Nanobody mutations against MsrA

The target is peptide methionine sulfoxide reductase MsrA from Streptococcus pyogenes.

Target sequence: MERAIFAGGCFWCMVQPFEEQAGILSVRSGYTGGHLPNPSYEQVCAKTTGHTEAVEIIFDPEEISYKELVELYWVQTDPTDAFGQFEDRGDNYRPVIYYTTERQKEIAEQSKANLQASGRFDQPIVTTIEPAEPFYLAEDYHQGFYKKNPRRYAQSSAIRHQFLEENWS

Starting nanobody, the first template, numbered sequentially along the chain: EVQLVESGGGLVQPGRSLTLSCAASGSISSTDVMGWYRQAPGKQRELVAAIAVVQTEYADSVKGRFTISRDNAKNSIYLQMNSLRPEDTALYYCARSEKFRLLFDYWGQGTQVTVSS

The two are predicted to dock like this:
Amino acid sequence: MERAIFAGGCFWCMVQPFEEQAGILSVRSGYTGGHLPNPSYEQVCAKTTGHTEAVEIIFDPEEISYKELVELYWVQTDPTDAFGQFEDRGDNYRPVIYYTTERQKEIAEQSKANLQASGRFDQPIVTTIEPAEPFYLAEDYHQGFYKKNPRRYAQSSAIRHQFLEENWS
Amino acid sequence: EVQLVESGGGLVQPGRSLTLSCAASGSISSTDVMGWYRQAPGKQRELVAAIAVVQTEYADSVKGRFTISRDNAKNSIYLQMNSLRPEDTALYYCARSEKFRLLFDYWGQGTQVTVSS
């Protein structure tokens, strides 16, 4: 089993696309990339910790490759937005790929370079590629939110999904 | 050590324009956020404008009047301030943060802007 960690804005929205793939063991919502250990949701939302909302994915690399996960990650985000994602504004929603190995770093950097060279976006690809840091699980309320509160999830994810259809399909 | 040096402050009349400059001693990375903050007497320091690569953000109080820009070849950022008002009077600081974080780690000494008759 291998770990992948991605920040792509609201972590409610980042779980379902990965969890639906074959070879995925778990997808958990959390906080990482900042300086405060064991942060609360409220502390992260105050934009004072440097943490991102992120997902931790445990996957079988024989069933789904890290490269495939990175490709799926791109199409969940606006990779040209450094100050948030969609309606969610602030550095706690900034796009980041957190690598756990040097091989993951190489794959992510090549994938980002390919995306930049493709010309799909007129703006620079601003998603950073950073070494993984301690991952702090979000409160239970936030785990699997799309299953627990499907109506609120649908409302909160609508603008993201419209963007994804218009710019990635 | 990274140093940020502001310049271009001064005394100006209301309605006039002023351009602030900030020179960095080292290269500005493509993942750095550069920003302008201001602090009026007796008030907390507040964000005025920020720039990441080409994307910009502004405080509501300065939208449409101020423009932040970045010249990576000169390791510099600029703040064009138009239609200045007395409430824009403050010490203006250049700031830098890494990895698109808005927790600014590097600060200049500041340049005074005074808008008065």

All structures here are computer models, and all effects on binding are predicted from them, not measured.

1. What does L to T at position 103, in CDR3, do? Result: Predicted affinity decreases slightly. L103 rests against target T48 and T49, whereas the new design cannot be placed reliably. Shorter, more polar threonine may cover that patch less well.

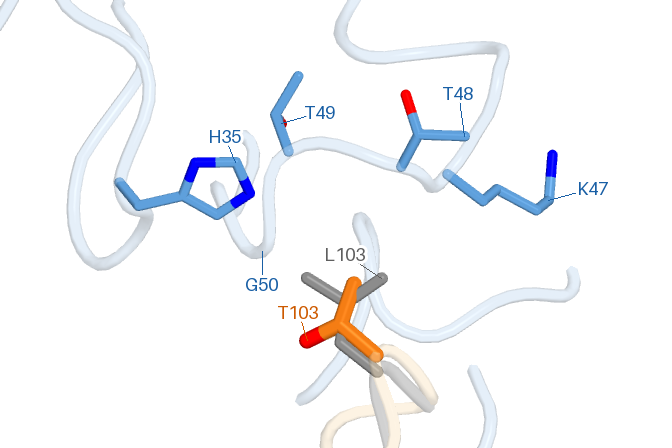
L to T at position 103 with target T48, T49 and G50, showing the old side chain in gray, the new in orange and the target in blue. Throughout, dashed lines are the polar contacts of just the one model drawn; the text follows the consensus of the predictions, so the two can differ.

2. How does L to K at position 102, also in CDR3, fare? Result: The mutation is predicted to be neutral and is not kept. Leucine lies against target F83 and D91, hydrogen-bonding to D91 through its backbone; lysine only grazes both. Binder E57 loses its salt bridge to target R89, while binder L103 gains contact with target G50. These shifts do not readily explain the unchanged outcome.

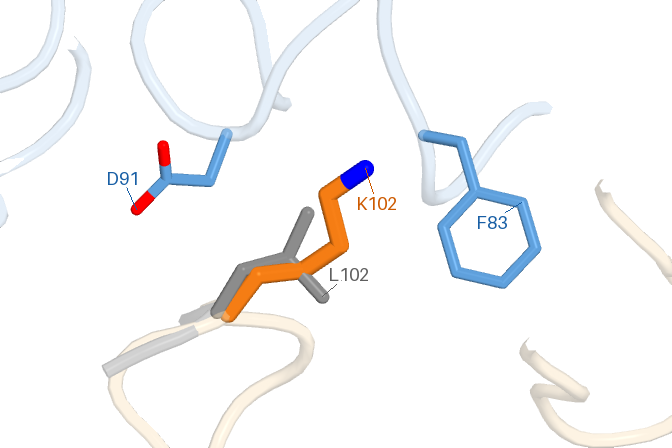
L to K at position 102, with target F83 and D91.

3. What follows from T to L at position 31, in CDR1? Result: This is predicted to impair binding. T31 contacts target T128, and with leucine no dependable binding arrangement emerges. The larger side chain may fit poorly.

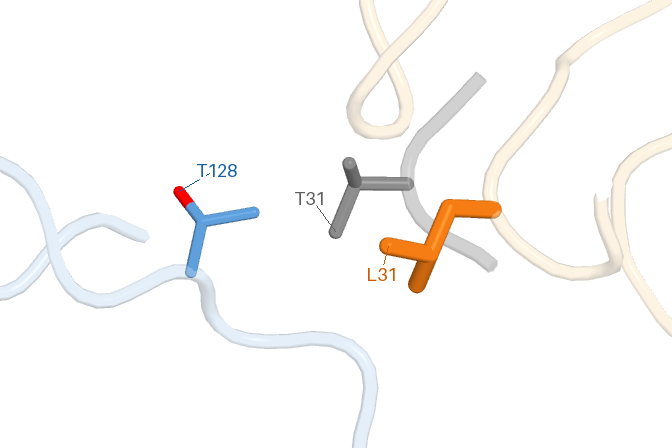
T to L at position 31, with target T128.

4. What about T to L at position 56, in CDR2? Result: Predicted affinity is lower. T56 only brushes target F83, and the new design's placement is uncertain, so the contacts offer little explanation.

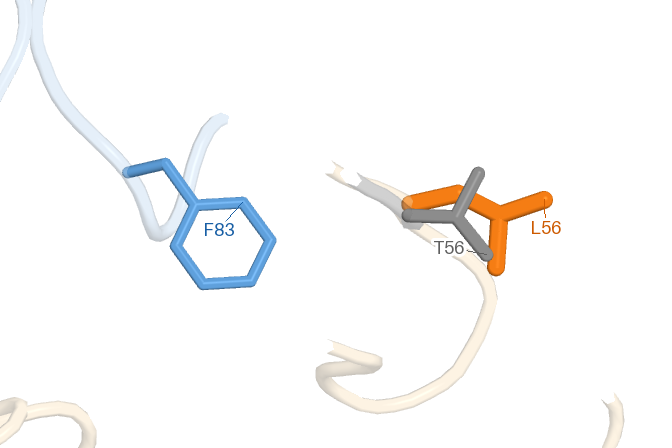
T to L at position 56, with target F83.

5. How does Q to L at position 55, in CDR2, compare? Result: It is computed to be unfavorable. Q55 lies against target F83 and hydrogen-bonds to target D81 and the A82 backbone. Leucine's side chain cannot form those bonds, perhaps explaining why the design finds no clear pose.

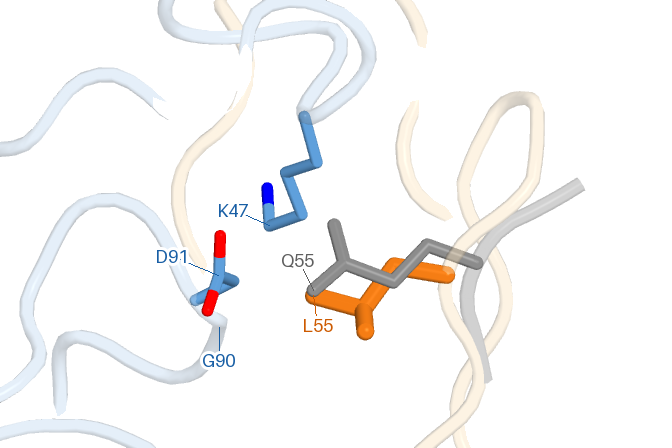
Q to L at position 55, with target K47, G90 and D91 and the template overlaid on the new pose.

6. What happens with F to E at position 100, in CDR3? Result: Predicted affinity is slightly lower. F100 sits on target A82, V126 and T128, a largely nonpolar patch that probably suits a ring better than a charge. Glutamate's contacts remain uncertain.

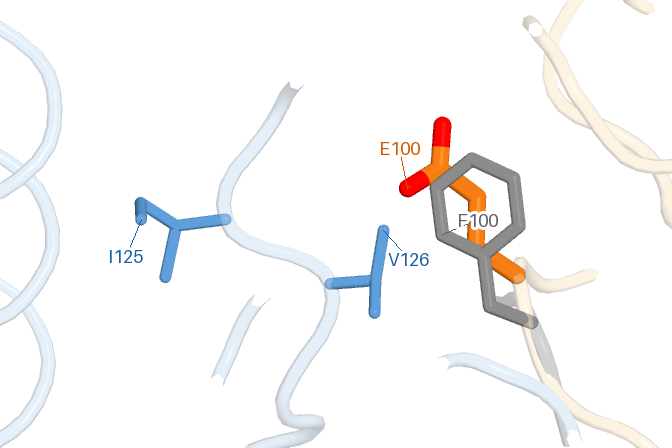
F to E at position 100, with target I125 and V126 and the template overlaid on the new pose.

7. What if Q to V at position 55, E to N at position 57 and F to V at position 100 come together? Result: The design is predicted to be deleterious. It removes the side chains behind CDR2's hydrogen bonds and salt bridge, along with the CDR3 ring. No reliable pose emerges, and no single mutation can be blamed.

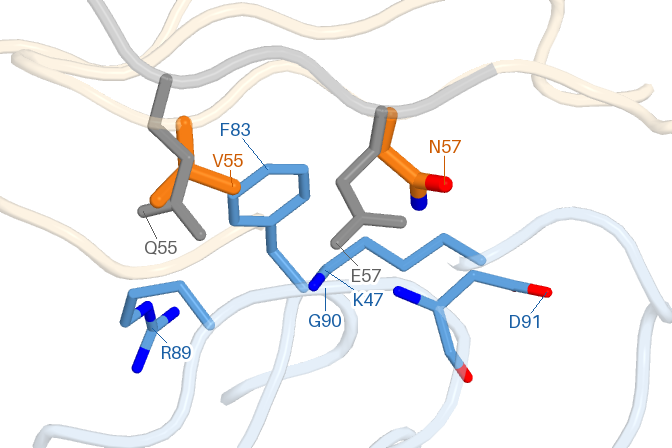
Q to V at position 55 and E to N at position 57, with target F83 and R89 and the template overlaid on the new pose.

8. What does K to G at position 99, in CDR3, do? Result: Predicted affinity increases, and this design becomes the template. K99 touches target E130 and makes a backbone hydrogen bond to target R94; glycine merely skims target T128. Binder F100 also loses contact with target T128, and binder R101 its hydrogen bond to target G33. These losses do not explain the gain, though glycine may let the loop settle more comfortably.

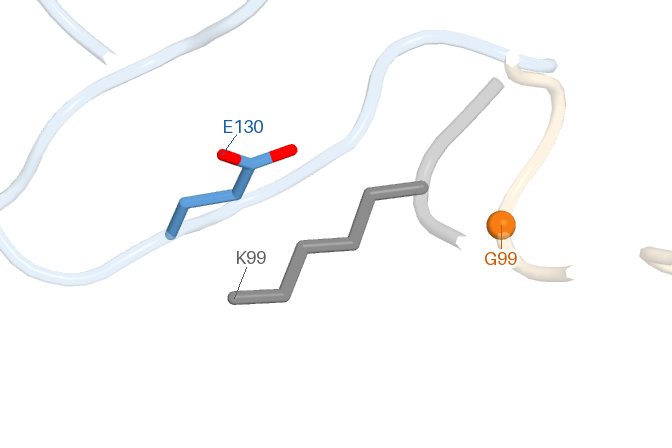
K to G at position 99, with target E130.

9. How does E to Q at position 98, in CDR3, fare? Result: It is predicted to impair binding. E98 has no consistent target contact, yet the new design cannot be placed with confidence. The charge may matter indirectly, perhaps by supporting the loop's shape.

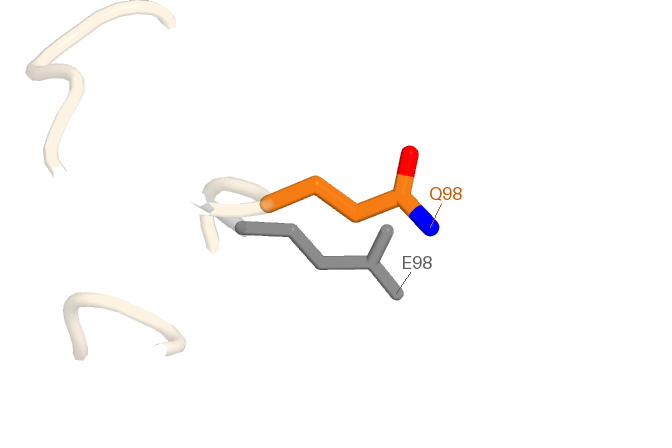
E to Q at position 98, with no target residue near enough to show.

10. What comes of A to V at position 52, G to Q at position 99 and F to V at position 100? Result: Predicted affinity decreases sharply. In the template, A52 of CDR2 meets target F83, and F100 covers target A82 and V126; the new pose is uncertain. Losing the ring or glycine's flexibility could contribute, but the effects are not separated.

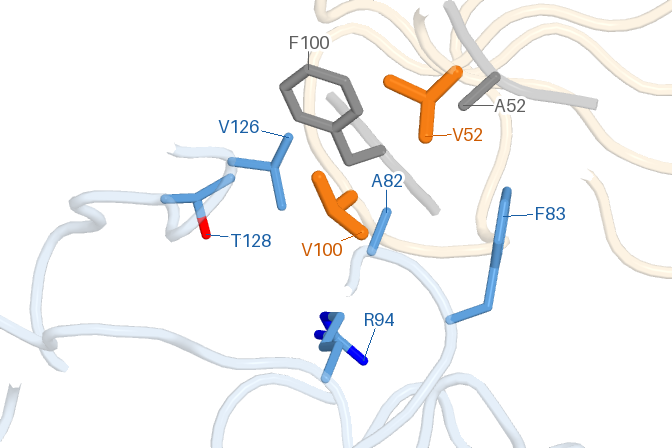
F to V at position 100 and A to V at position 52, with target A82, F83 and V126.

11. What about Q to D at position 55, L to R at position 102 and L to H at position 103? Result: The combination is computed to be strongly unfavorable. The template's leucines cover target F83, G90, D91 and T48, and its Q55 bonds to target D81. Polar replacements may spoil that packing, and aspartate may repel D81, but there is no trustworthy pose to check.

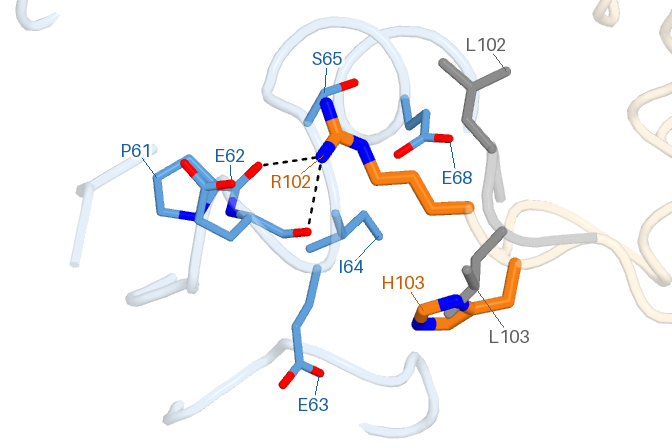
L to R at position 102 and L to H at position 103, with target E62, E63 and E68 and the template overlaid on the new pose.

12. How do S to D at position 30, V to I at position 33 and F to Y at position 100 fare together? Result: Predicted affinity is much higher, and all three enter the template. In CDR1, position 30 still makes no steady contact, while I33 keeps valine's contact with target F83. Y100 retains target V126 but not A82, and binder L103 gains target D91 and R94. Slightly larger side chains may fit more snugly, though no mutation earns the credit alone.

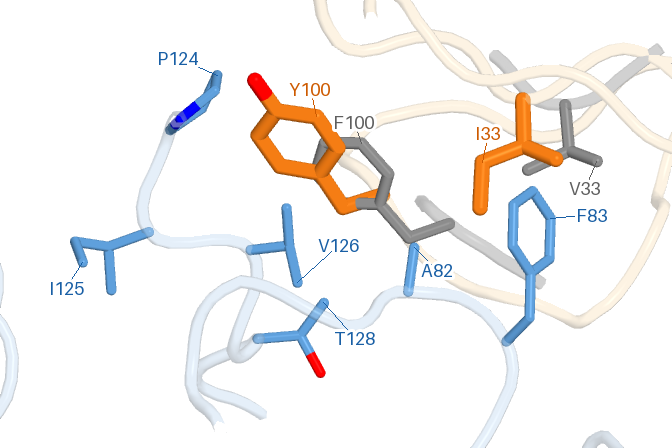
F to Y at position 100 and V to I at position 33, with target F83, P124 and V126.

13. What does A to V at position 52 do by itself? Result: It is predicted to improve binding and joins the template. Valine touches target F83 as alanine does, probably filling more space beside the ring. Binder Q55 trades its hydrogen bond to target D81 for bonds to target Q123 and the T80 backbone, while binder V54 loses contact with target Q123 and binder L103 with target D91. Design 10's loss may therefore stem from its other mutations or its different template.

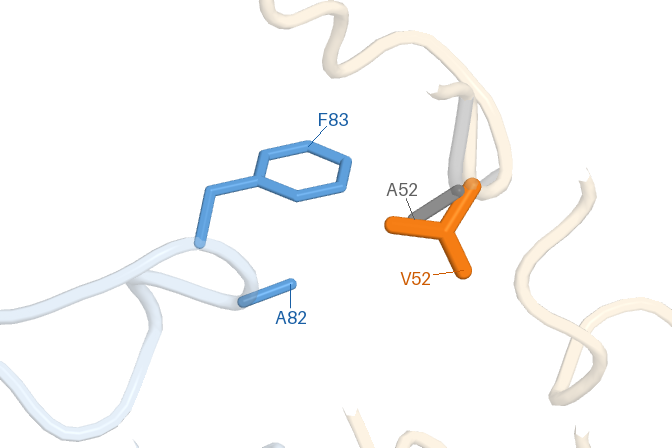
A to V at position 52, with target A82 and F83.

14. What follows from Q to F at position 55, E to Y at position 57 and G to N at position 99? Result: The design is predicted to be highly deleterious. F55 lacks glutamine's hydrogen bonds and scarcely reaches target F83 and Q123. Y57 contacts target F83 and R89 without the salt bridge, and N99 grazes target V126 and T128. Aromatic bulk seems a poor substitute for these polar bonds, although losing glycine may also count.

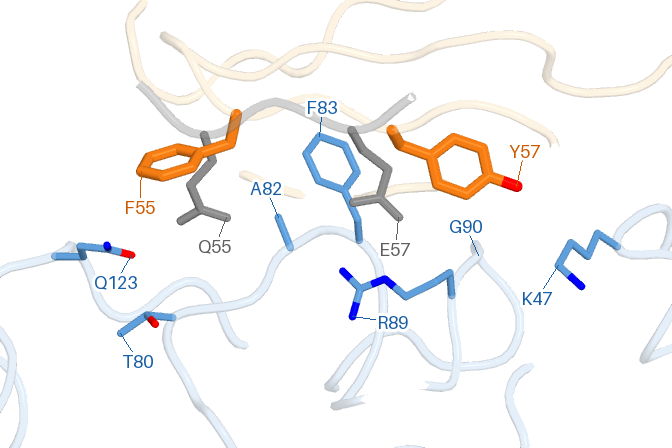
Q to F at position 55 and E to Y at position 57, with target F83, R89 and Q123.

15. What happens with G to K at position 99, Y to F at position 100 and L to N at position 103? Result: Predicted affinity decreases. K99, like glycine, hardly meets target T128, and F100 keeps tyrosine's contacts with target P124 and V126. N103 only brushes target G50 and R94, where leucine fits closely, and binder R101 loses its salt bridge to target E130. Either loss could contribute.

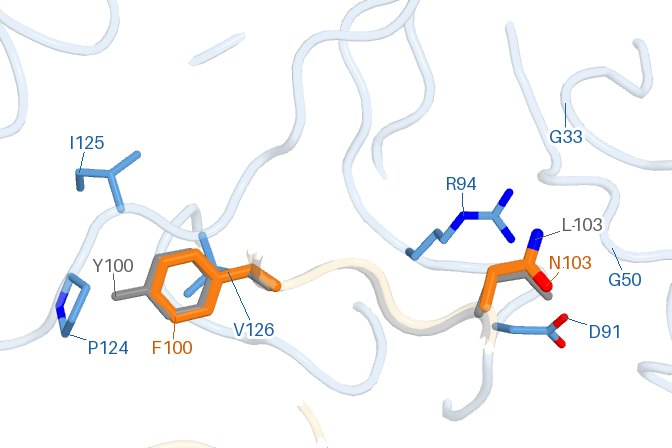
Y to F at position 100 and L to N at position 103, with target G50, R94, P124 and V126.

The best overall is design 13, which carries D30, I33, V52, G99 and Y100. Its interface is modelled with confidence, and its predicted affinity is far higher than the starting nanobody's.

Final sequence: EVQLVESGGGLVQPGRSLTLSCAASGSISDTDIMGWYRQAPGKQRELVAAIVVVQTEYADSVKGRFTISRDNAKNSIYLQMNSLRPEDTALYYCARSEGYRLLFDYWGQGTQVTVSS

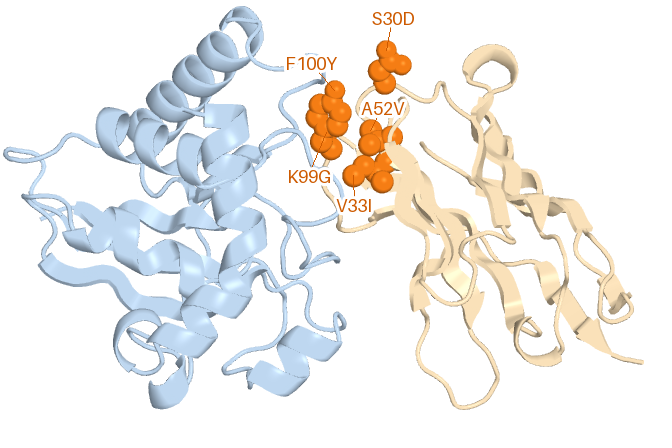
The final complex, with the target pale blue, the nanobody pale orange and its mutated side chains as orange spheres.

The predictions favor surrounding target F83 with nonpolar side chains: binder I33, A50, V52 and L102, although lysine is tolerated at 102 in the starting design. Alongside these, they favor a hydrogen-bonding glutamine at binder position 55 and a glutamate at 57 to pair with target R89. In CDR3, they favor glycine at 99, an aromatic ring at 100 against target P124 and V126, and leucine at 103 against target G50 and R94. Binder R101, never mutated, pairs with target E130. Mutations to avoid are leucine at binder positions 31, 55 or 56, glutamine at 98, glutamate at 100 and polar side chains at 103.